Target, a flagellin from Sphingomonadales: MLSSTDPHDAYHRVEFDARVKSASPAELVHICYDQLILSLSTALLAEQRQDSRLKSRSITRALTALMALQLGIDREHAMADLLSDFYGAAQRSILASSVKFDRECLIRIRDDFMELRAAFQL

Starting design, a 63-residue minibinder: SLKKILKSGDEEDAKRFVKIAKEQGLEAFLNEEQFKEIFKEVFEFPESYGIKPEKYEYILKKL

Modelled complex:
């Protein structure tokens, strides 16, 4: 039995759905990039502080943002494969780091997304 | 530098990607309706994706 229908949660879900529906795709991409970058930074800090719980949550939040970006790609676009490969490679690397933490890898991925954010005015 | 990040085996494809992204934004590569539905699905069930409720409210504030 799924008891996820708390009235407060239901109200927020209706508001969330409406905001996503009215948001521009650019705003949603910006949110995904911000969450990915913040989450990778948080995971790096959590590892440094030996906070396993925060590290695990942060890695999951990074993967969630990347999943949204990946699955949102227009499969009919000429550049779809190139972008899908880029997001996919990052996703696989972050997932591998959740098994055996790889600080340098996560720094590189975060910096790559920061560069994309800066280059394309997100 | 962006060409290296994308690791394209075709330099012309990487140049084309950069040109489109710069002129039209990264959203040019998305199906808007598909992206919005995925975004809602991914964040609608935060426990399935490991997203805590407070982060859900953070996302709402950003929108």

The site was mostly helical. In the starting model, the binder's first two helices covered the target's Met79, Leu82, Phe86 and Phe120, and the following loop hydrogen-bonded to the backbone of target Gly72 and Asp74. Helix 3 laid Phe35, Phe39 and Phe43 along a hydrophobic surface that included target Phe16, Val20, Leu28 and Ala68, with the binder's tail alongside.

All structures, and all verdicts on whether binding rose, fell or held, came from computation rather than measurement. Each step made substitutions in the binder and was compared with the reference, the best design up to then.

The first step changed leucine 26 to proline and leucine 30 to lysine. Leu26 had sat among target Val29, Tyr33, Phe120 and Leu122, and Leu30 against Gly72. The calculation strongly disfavored the pair. No reliable pose emerged, so contacts could not explain it, though proline may have distorted the loop while lysine put a charge in a nonpolar spot.

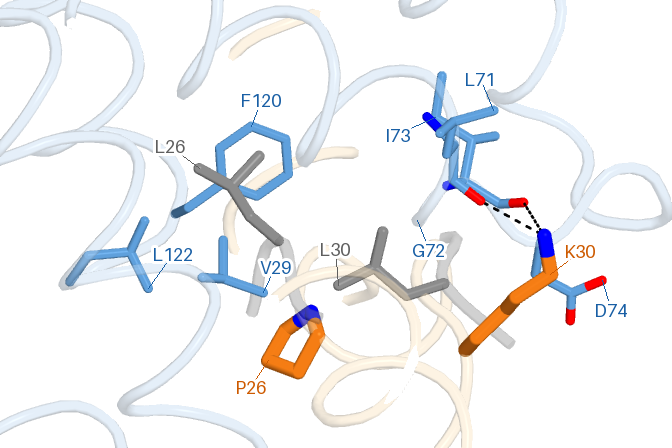
Leucine 26 to proline and leucine 30 to lysine near target Val29, Gly72 and Phe120, with old side chains gray, new ones orange and target residues blue. In every panel, a dashed line is a polar contact in that particular model; only those that persist from model to model count as bonds in the text.

Step 2 took phenylalanine 39 to tyrosine and lysine 40 to tyrosine in helix 3. Phe39 had touched target Phe16, Val20, Leu28, Ile31 and Cys32, and Lys40 had touched Asp17 and Val20. This design was far inferior by the score. Tyr39 lost target Phe16, as did the binder's Phe43, and Tyr40 lost Asp17. A buried hydroxyl or the lost positive charge could have been responsible.

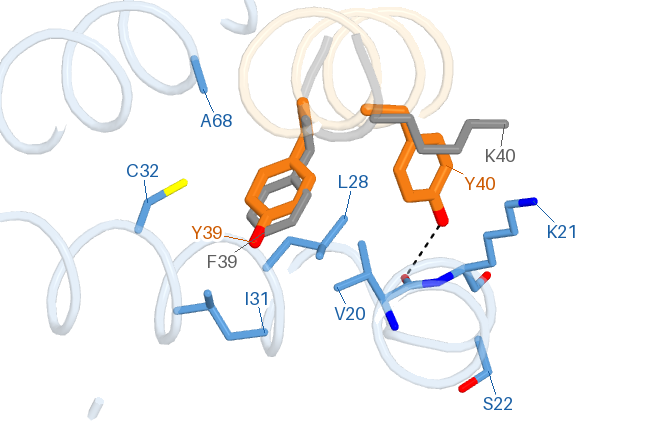
Phenylalanine 39 to tyrosine and lysine 40 to tyrosine near target Val20, Leu28 and Ile31.

Next came leucine 6 to isoleucine, against target Leu82, and valine 42 to threonine, against target Thr64 and Met67. The two designs were about level in silico. Ile6 kept Leu82, while Thr42 kept only Met67. Similar side-chain sizes probably made both substitutions tolerable.

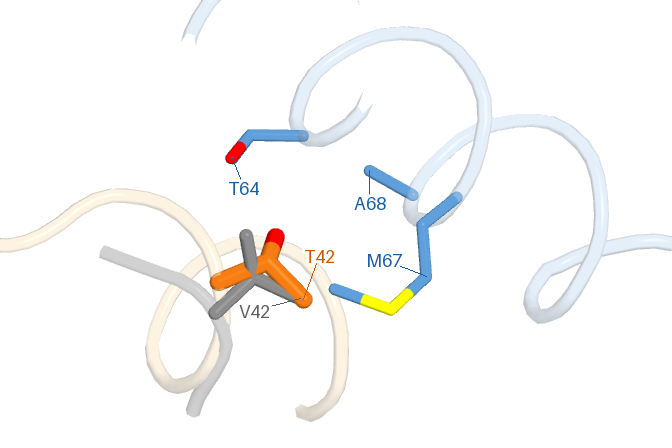
Valine 42 to threonine beside target Thr64, Met67 and Ala68.

Step 4 changed isoleucine 51 to leucine and leucine 63 to serine in the binder's tail, where they had touched target Thr64, and Arg19 and Ile31, respectively. The calculation had no real preference. Neither new residue held a steady contact, suggesting that the tail contributed little in this design.

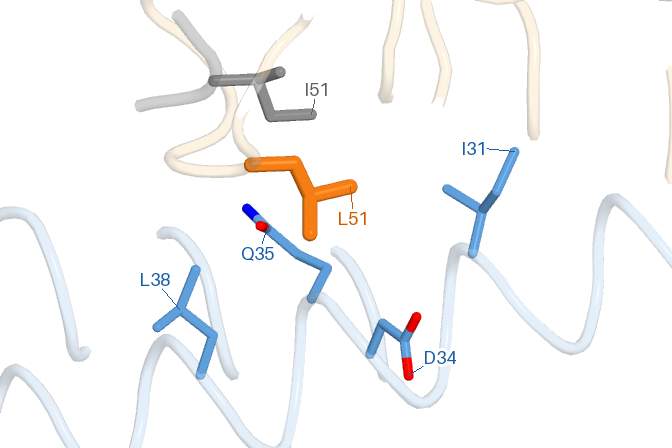
Isoleucine 51 to leucine near target Ile31, Gln35 and Leu38, with the old binder overlaid on the new pose.

Step 5 combined tyrosine 49 to tryptophan with glutamate 54 to arginine. Tyr49 had rested on target Met67, and Glu54 had only grazed Arg61. Predicted binding was essentially unchanged. Trp49 lay against target Phe16 instead, and Arg54 found no lasting partner, so this loop seemed able to rearrange at little cost.

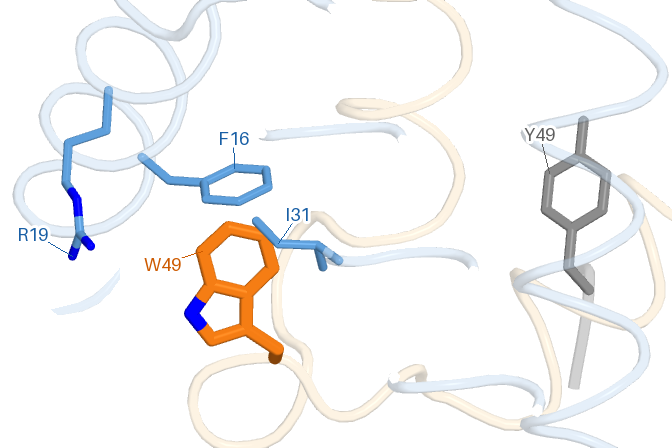
Tyrosine 49 to tryptophan near target Phe16, Arg19 and Ile31, with the old binder overlaid on the new pose.

In step 6, glutamate 54 to arginine was paired with glutamine 34 to aspartate. Gln34 had hydrogen-bonded to the backbone of target Leu71 and Ile73. The result was comparable by the score. Neither new side chain engaged the target, so those hydrogen bonds were apparently dispensable, or offset by new contacts such as binder Phe43 with target Cys32.

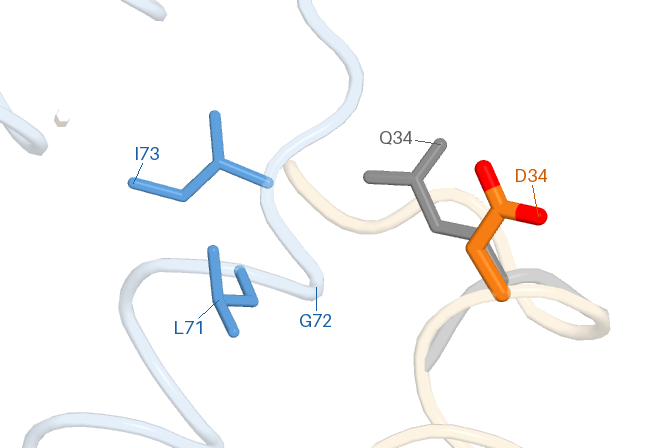
Glutamine 34 to aspartate beside target Leu71, Gly72 and Ile73.

Step 7 made phenylalanine 43 to tyrosine and lysine 52 to glycine. Phe43 had contacted target Phe16, Gln35 and Thr64, whereas Lys52 had no regular partner. The pair was expected neither to help nor to hurt. Tyr43 kept Phe16 and Thr64, and Gly52 just brushed target Asp9. This partly polar pocket could plausibly accommodate a hydroxyl.

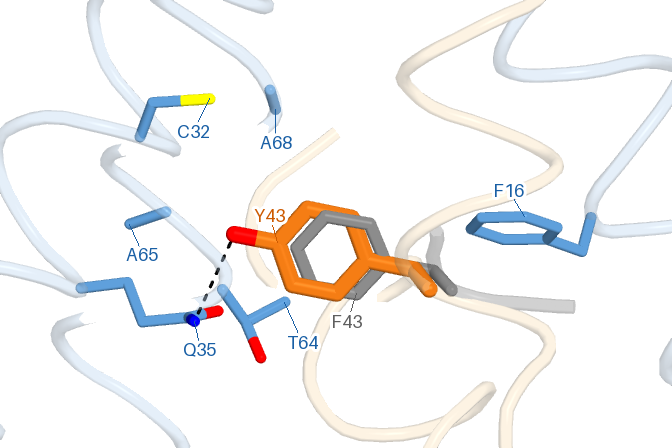
Phenylalanine 43 to tyrosine among target Phe16, Gln35 and Thr64.

Step 8 tried isoleucine 5 to alanine and glutamine 34 to arginine. Ile5 had lain against target Phe86, Asp112 and Glu115, and Gln34 had bonded to the target backbone. The variant roughly matched the reference in silico. Ala5 reached only Asp112 and Arg34 made no stable contact, again suggesting that Gln34 was replaceable.

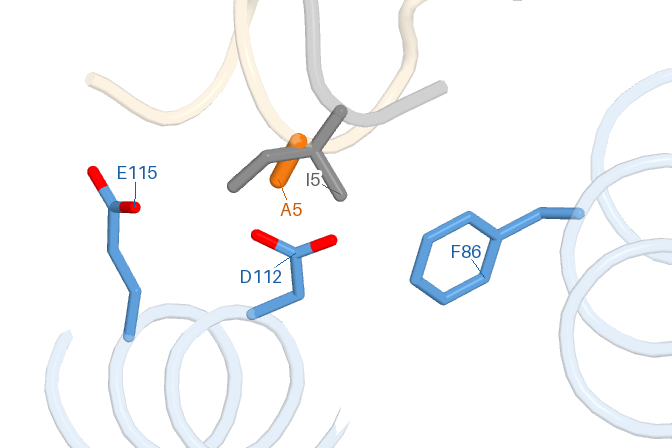
Isoleucine 5 to alanine near target Phe86, Asp112 and Glu115.

Isoleucine 5 to alanine returned in step 9, with isoleucine 20 to threonine in helix 2, where Ile20 had skimmed target His77 and Met79. The calculation disfavored this combination. Ala5 touched target Phe86 and Asp112, Thr20 held no contact, and the pose shifted, with binder Gln34 losing its hydrogen bonds. Since Ala5 had been tolerated before, suspicion fell on Thr20, which may have weakened the helix or its packing.

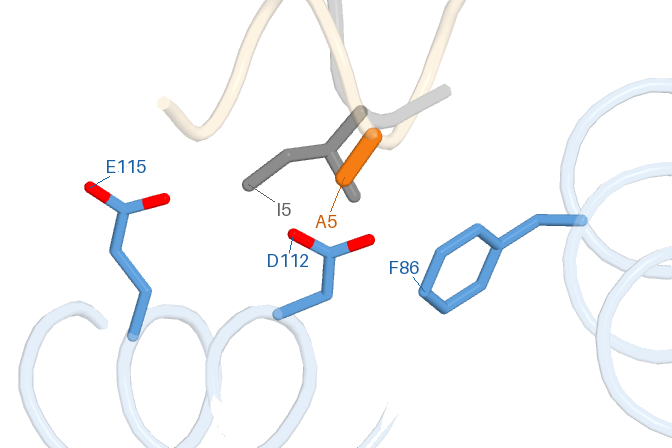
Isoleucine 5 to alanine, with target Phe86, Asp112 and Glu115 drawn.

Step 10 changed leucine 6 to tyrosine and arginine 16 to glutamate, residues that had leaned on target Leu82 and Met79, respectively. The design underperformed in silico. Glu16 still touched Met79, but Tyr6 lost Leu82. As isoleucine had fitted at position 6, the ring may have been too bulky, although the charge reversal could also have mattered.

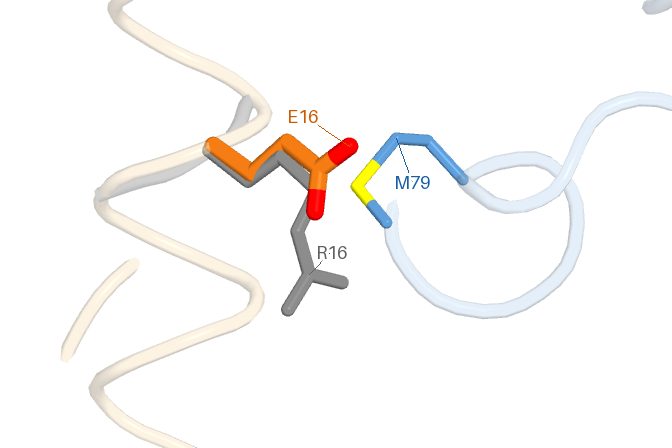
Arginine 16 to glutamate beside target Met79.

Step 11 brought lysine 22 to glutamate and isoleucine 38 to valine. Lys22 had touched target Phe120, and Ile38 had touched Ala68 and Leu71. The pair was superior by the score and became the reference. Glu22 stayed on Phe120, and Val38 kept only Leu71. Elsewhere, binder Lys40 reached target Phe16, while binder Lys52 and Tyr56 hydrogen-bonded to target Ser56 and the Arg13 backbone. The smaller valine may have let helix 3 settle, but neither substitution was tested alone.

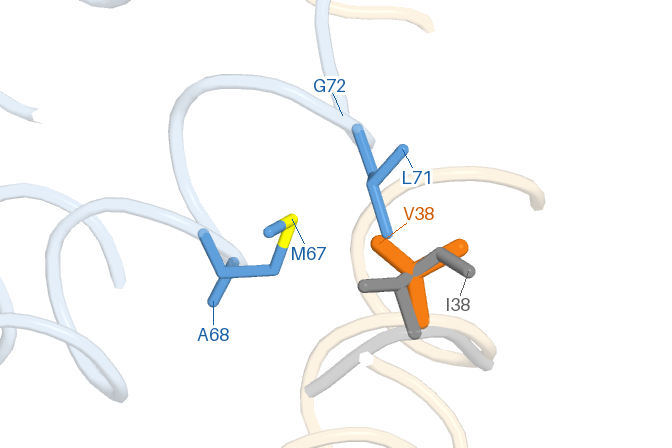
Isoleucine 38 to valine near target Ala68 and Leu71.

On that background, step 12 made serine 1 to lysine and leucine 60 to histidine. Ser1 had been in marginal contact with target Asp112 and Glu115, while Leu60 in helix 4 had covered His12, Glu15 and Phe16. These substitutions were expected to hurt. Lys1 formed a salt bridge with Glu115, but His60 came off the target, and the new contacts of binder Lys40 and Lys52 vanished. Lost hydrophobic packing probably outweighed an exposed ion pair.

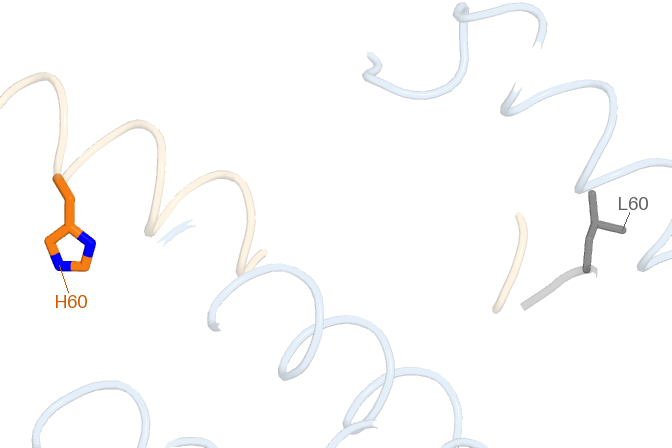
Leucine 60 to histidine, with the old binder overlaid on the new pose and no target residue near enough to draw.

Step 13 combined leucine 2 to valine with isoleucine 51 to leucine. Leu2 had contacted target Glu115, Leu116 and Phe120, and Ile51 now lay on target Leu63 and Met67. The calculation favored this design, and both substitutions were carried forward. Val2 kept Leu116 and Phe120, and Leu51 touched target Leu63 and Thr64. The contacts offered no clear explanation, and Leu51 had been part of an even result in step 4.

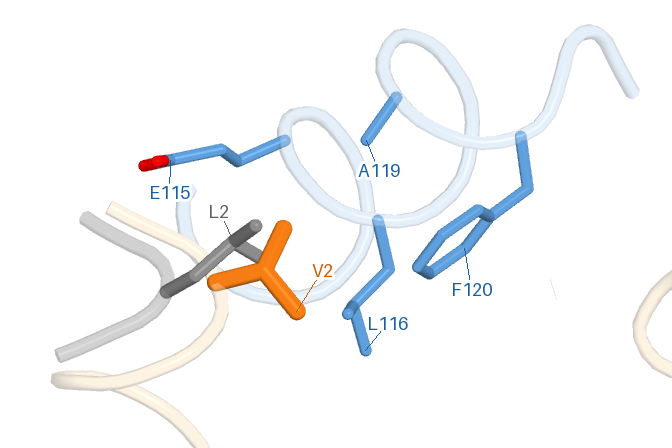
Leucine 2 to valine beside target Glu115, Leu116 and Phe120.

Step 14 changed leucine 26 to isoleucine and glutamate 54 to serine. Leu26 still occupied its hydrophobic pocket, and Glu54 by now formed a salt bridge with target Arg61. The variant underperformed by a wide margin in silico. Ile26 kept target Val29 and Phe120 but lost Tyr33 and Leu122, binder Val2 and Glu22 left Phe120, and Ser54 had no partner. Branching nearer the backbone probably spoiled the fit at 26. Glu54 had been replaceable earlier, but that was before its salt bridge formed.

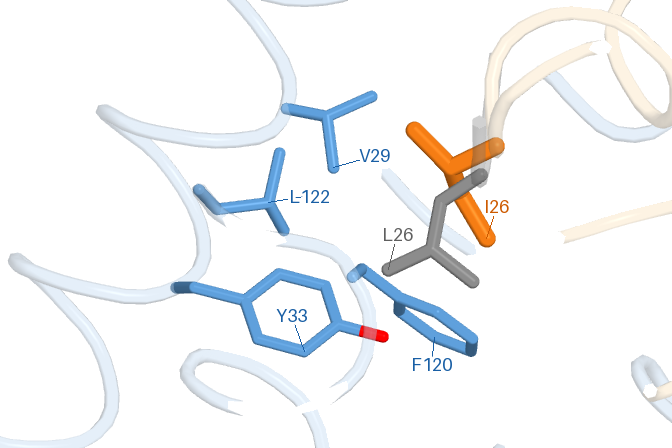
Leucine 26 to isoleucine among target Val29, Tyr33, Phe120 and Leu122.

Step 15 made valine 38 to isoleucine and glutamate 44 to lysine. Val38 had touched target Leu71, and Glu44 had lain on Phe16 and paired with Arg13, despite sitting near the like-charged Asp17. The result was inferior by the score. Ile38 regained target Ala68, and Lys44 bridged to Asp17 but gave up Arg13 and Phe16. Either Arg13 was the more useful partner or, consistent with step 11, position 38 suited the smaller residue.

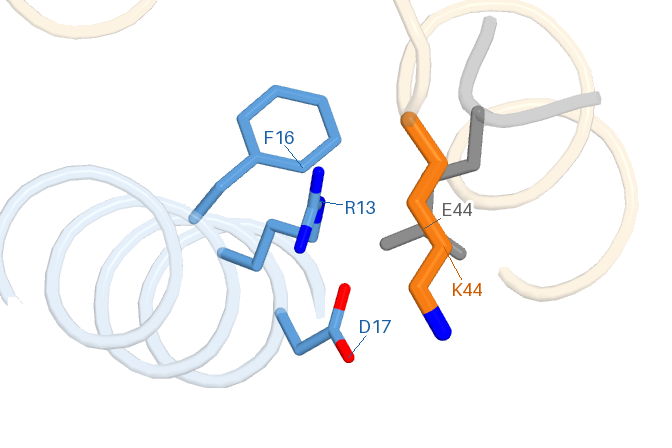
Glutamate 44 to lysine near target Arg13, Phe16 and Asp17.

Step 16 introduced leucine 51 to tyrosine, at target Leu63 and Thr64, and leucine 60 to phenylalanine, at target His12, Glu15 and Phe16. The pair was expected to hurt considerably. Tyr51 moved to target Arg57, Thr60 and Arg61, with hydrogen bonds to the backbone, and Phe60 traded His12 for Arg19. Binder Lys40, Tyr49 and Lys52 all lost contacts, so the rings may have pushed their neighbors out of place.

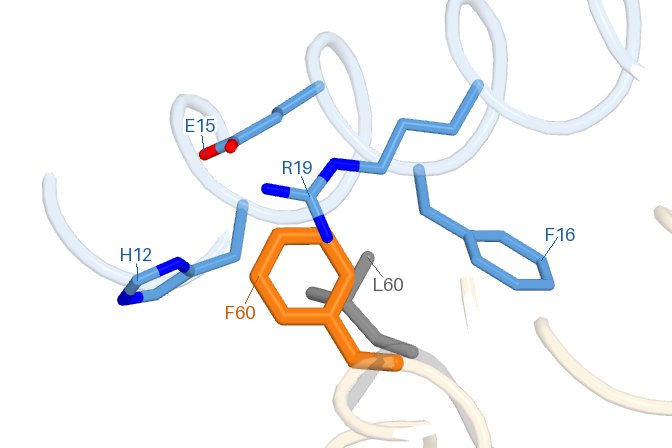
Leucine 60 to phenylalanine near target His12, Glu15, Phe16 and Arg19.

Step 17 changed serine 1 to arginine and aspartate 13 to tryptophan. Ser1 had made a backbone hydrogen bond with target Glu115, and Asp13 had hardly reached Met79 and Leu82. The calculation came down heavily against the variant. Arg1 formed a salt bridge with Glu115, and Trp13 rested on target Ala78 and Met79. These gains did not explain the drop, though losing Asp13 might have destabilized the start of helix 2.

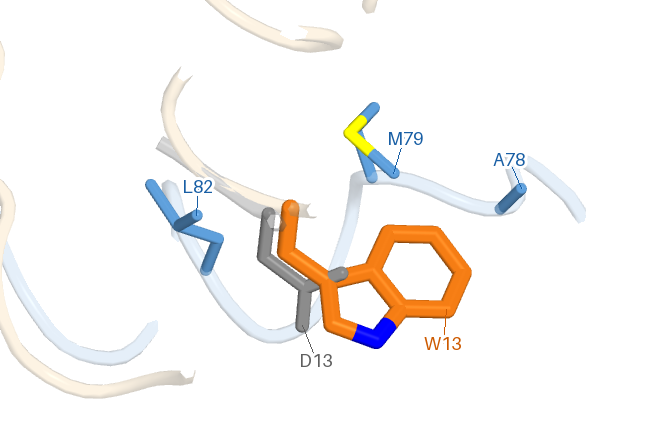
Aspartate 13 to tryptophan near target Ala78, Met79 and Leu82.

The best design overall came from step 13 and carried Val2, Glu22, Val38 and Leu51. It was far superior to the start by the score, with a confidently predicted interface.

Final design: SVKKILKSGDEEDAKRFVKIAEEQGLEAFLNEEQFKEVFKEVFEFPESYGLKPEKYEYILKKL

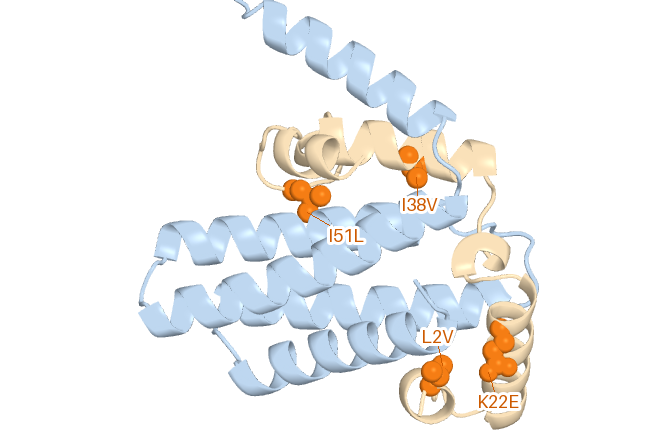
The final complex, with the target pale blue, the binder pale orange and side chains that differ from the start as orange spheres.

The predictions favored a hydrophobic interface with closely fitted side chains, although paired substitutions left individual credit uncertain. Its core was binder Phe17 and Leu26 around target Phe120, the backbone hydrogen bonds of binder Phe29 and Asn31, and binder Phe35, Phe39 and Phe43 along helix 3. The preferred designs had leucine at 26 and 60, phenylalanine at 39, valine at 2 and 38, and an aliphatic residue at 6 and 51. They also kept lysine at 40 near target Asp17, carried glutamate at 22, and had glutamates at 44 and 54 facing target Arg13 and Arg61. Binder positions 34, 42, 43, 49 and 63 tolerated change in the starting design.

The calculation disfavored designs that reshaped Leu26, added a hydroxyl at 39, made position 20 polar, or put aromatic rings at 6, 13, 40, 51 or 60. A new salt bridge at position 1 or 44 never came with better predicted binding, so preserving the existing packing looked more valuable than adding contacts.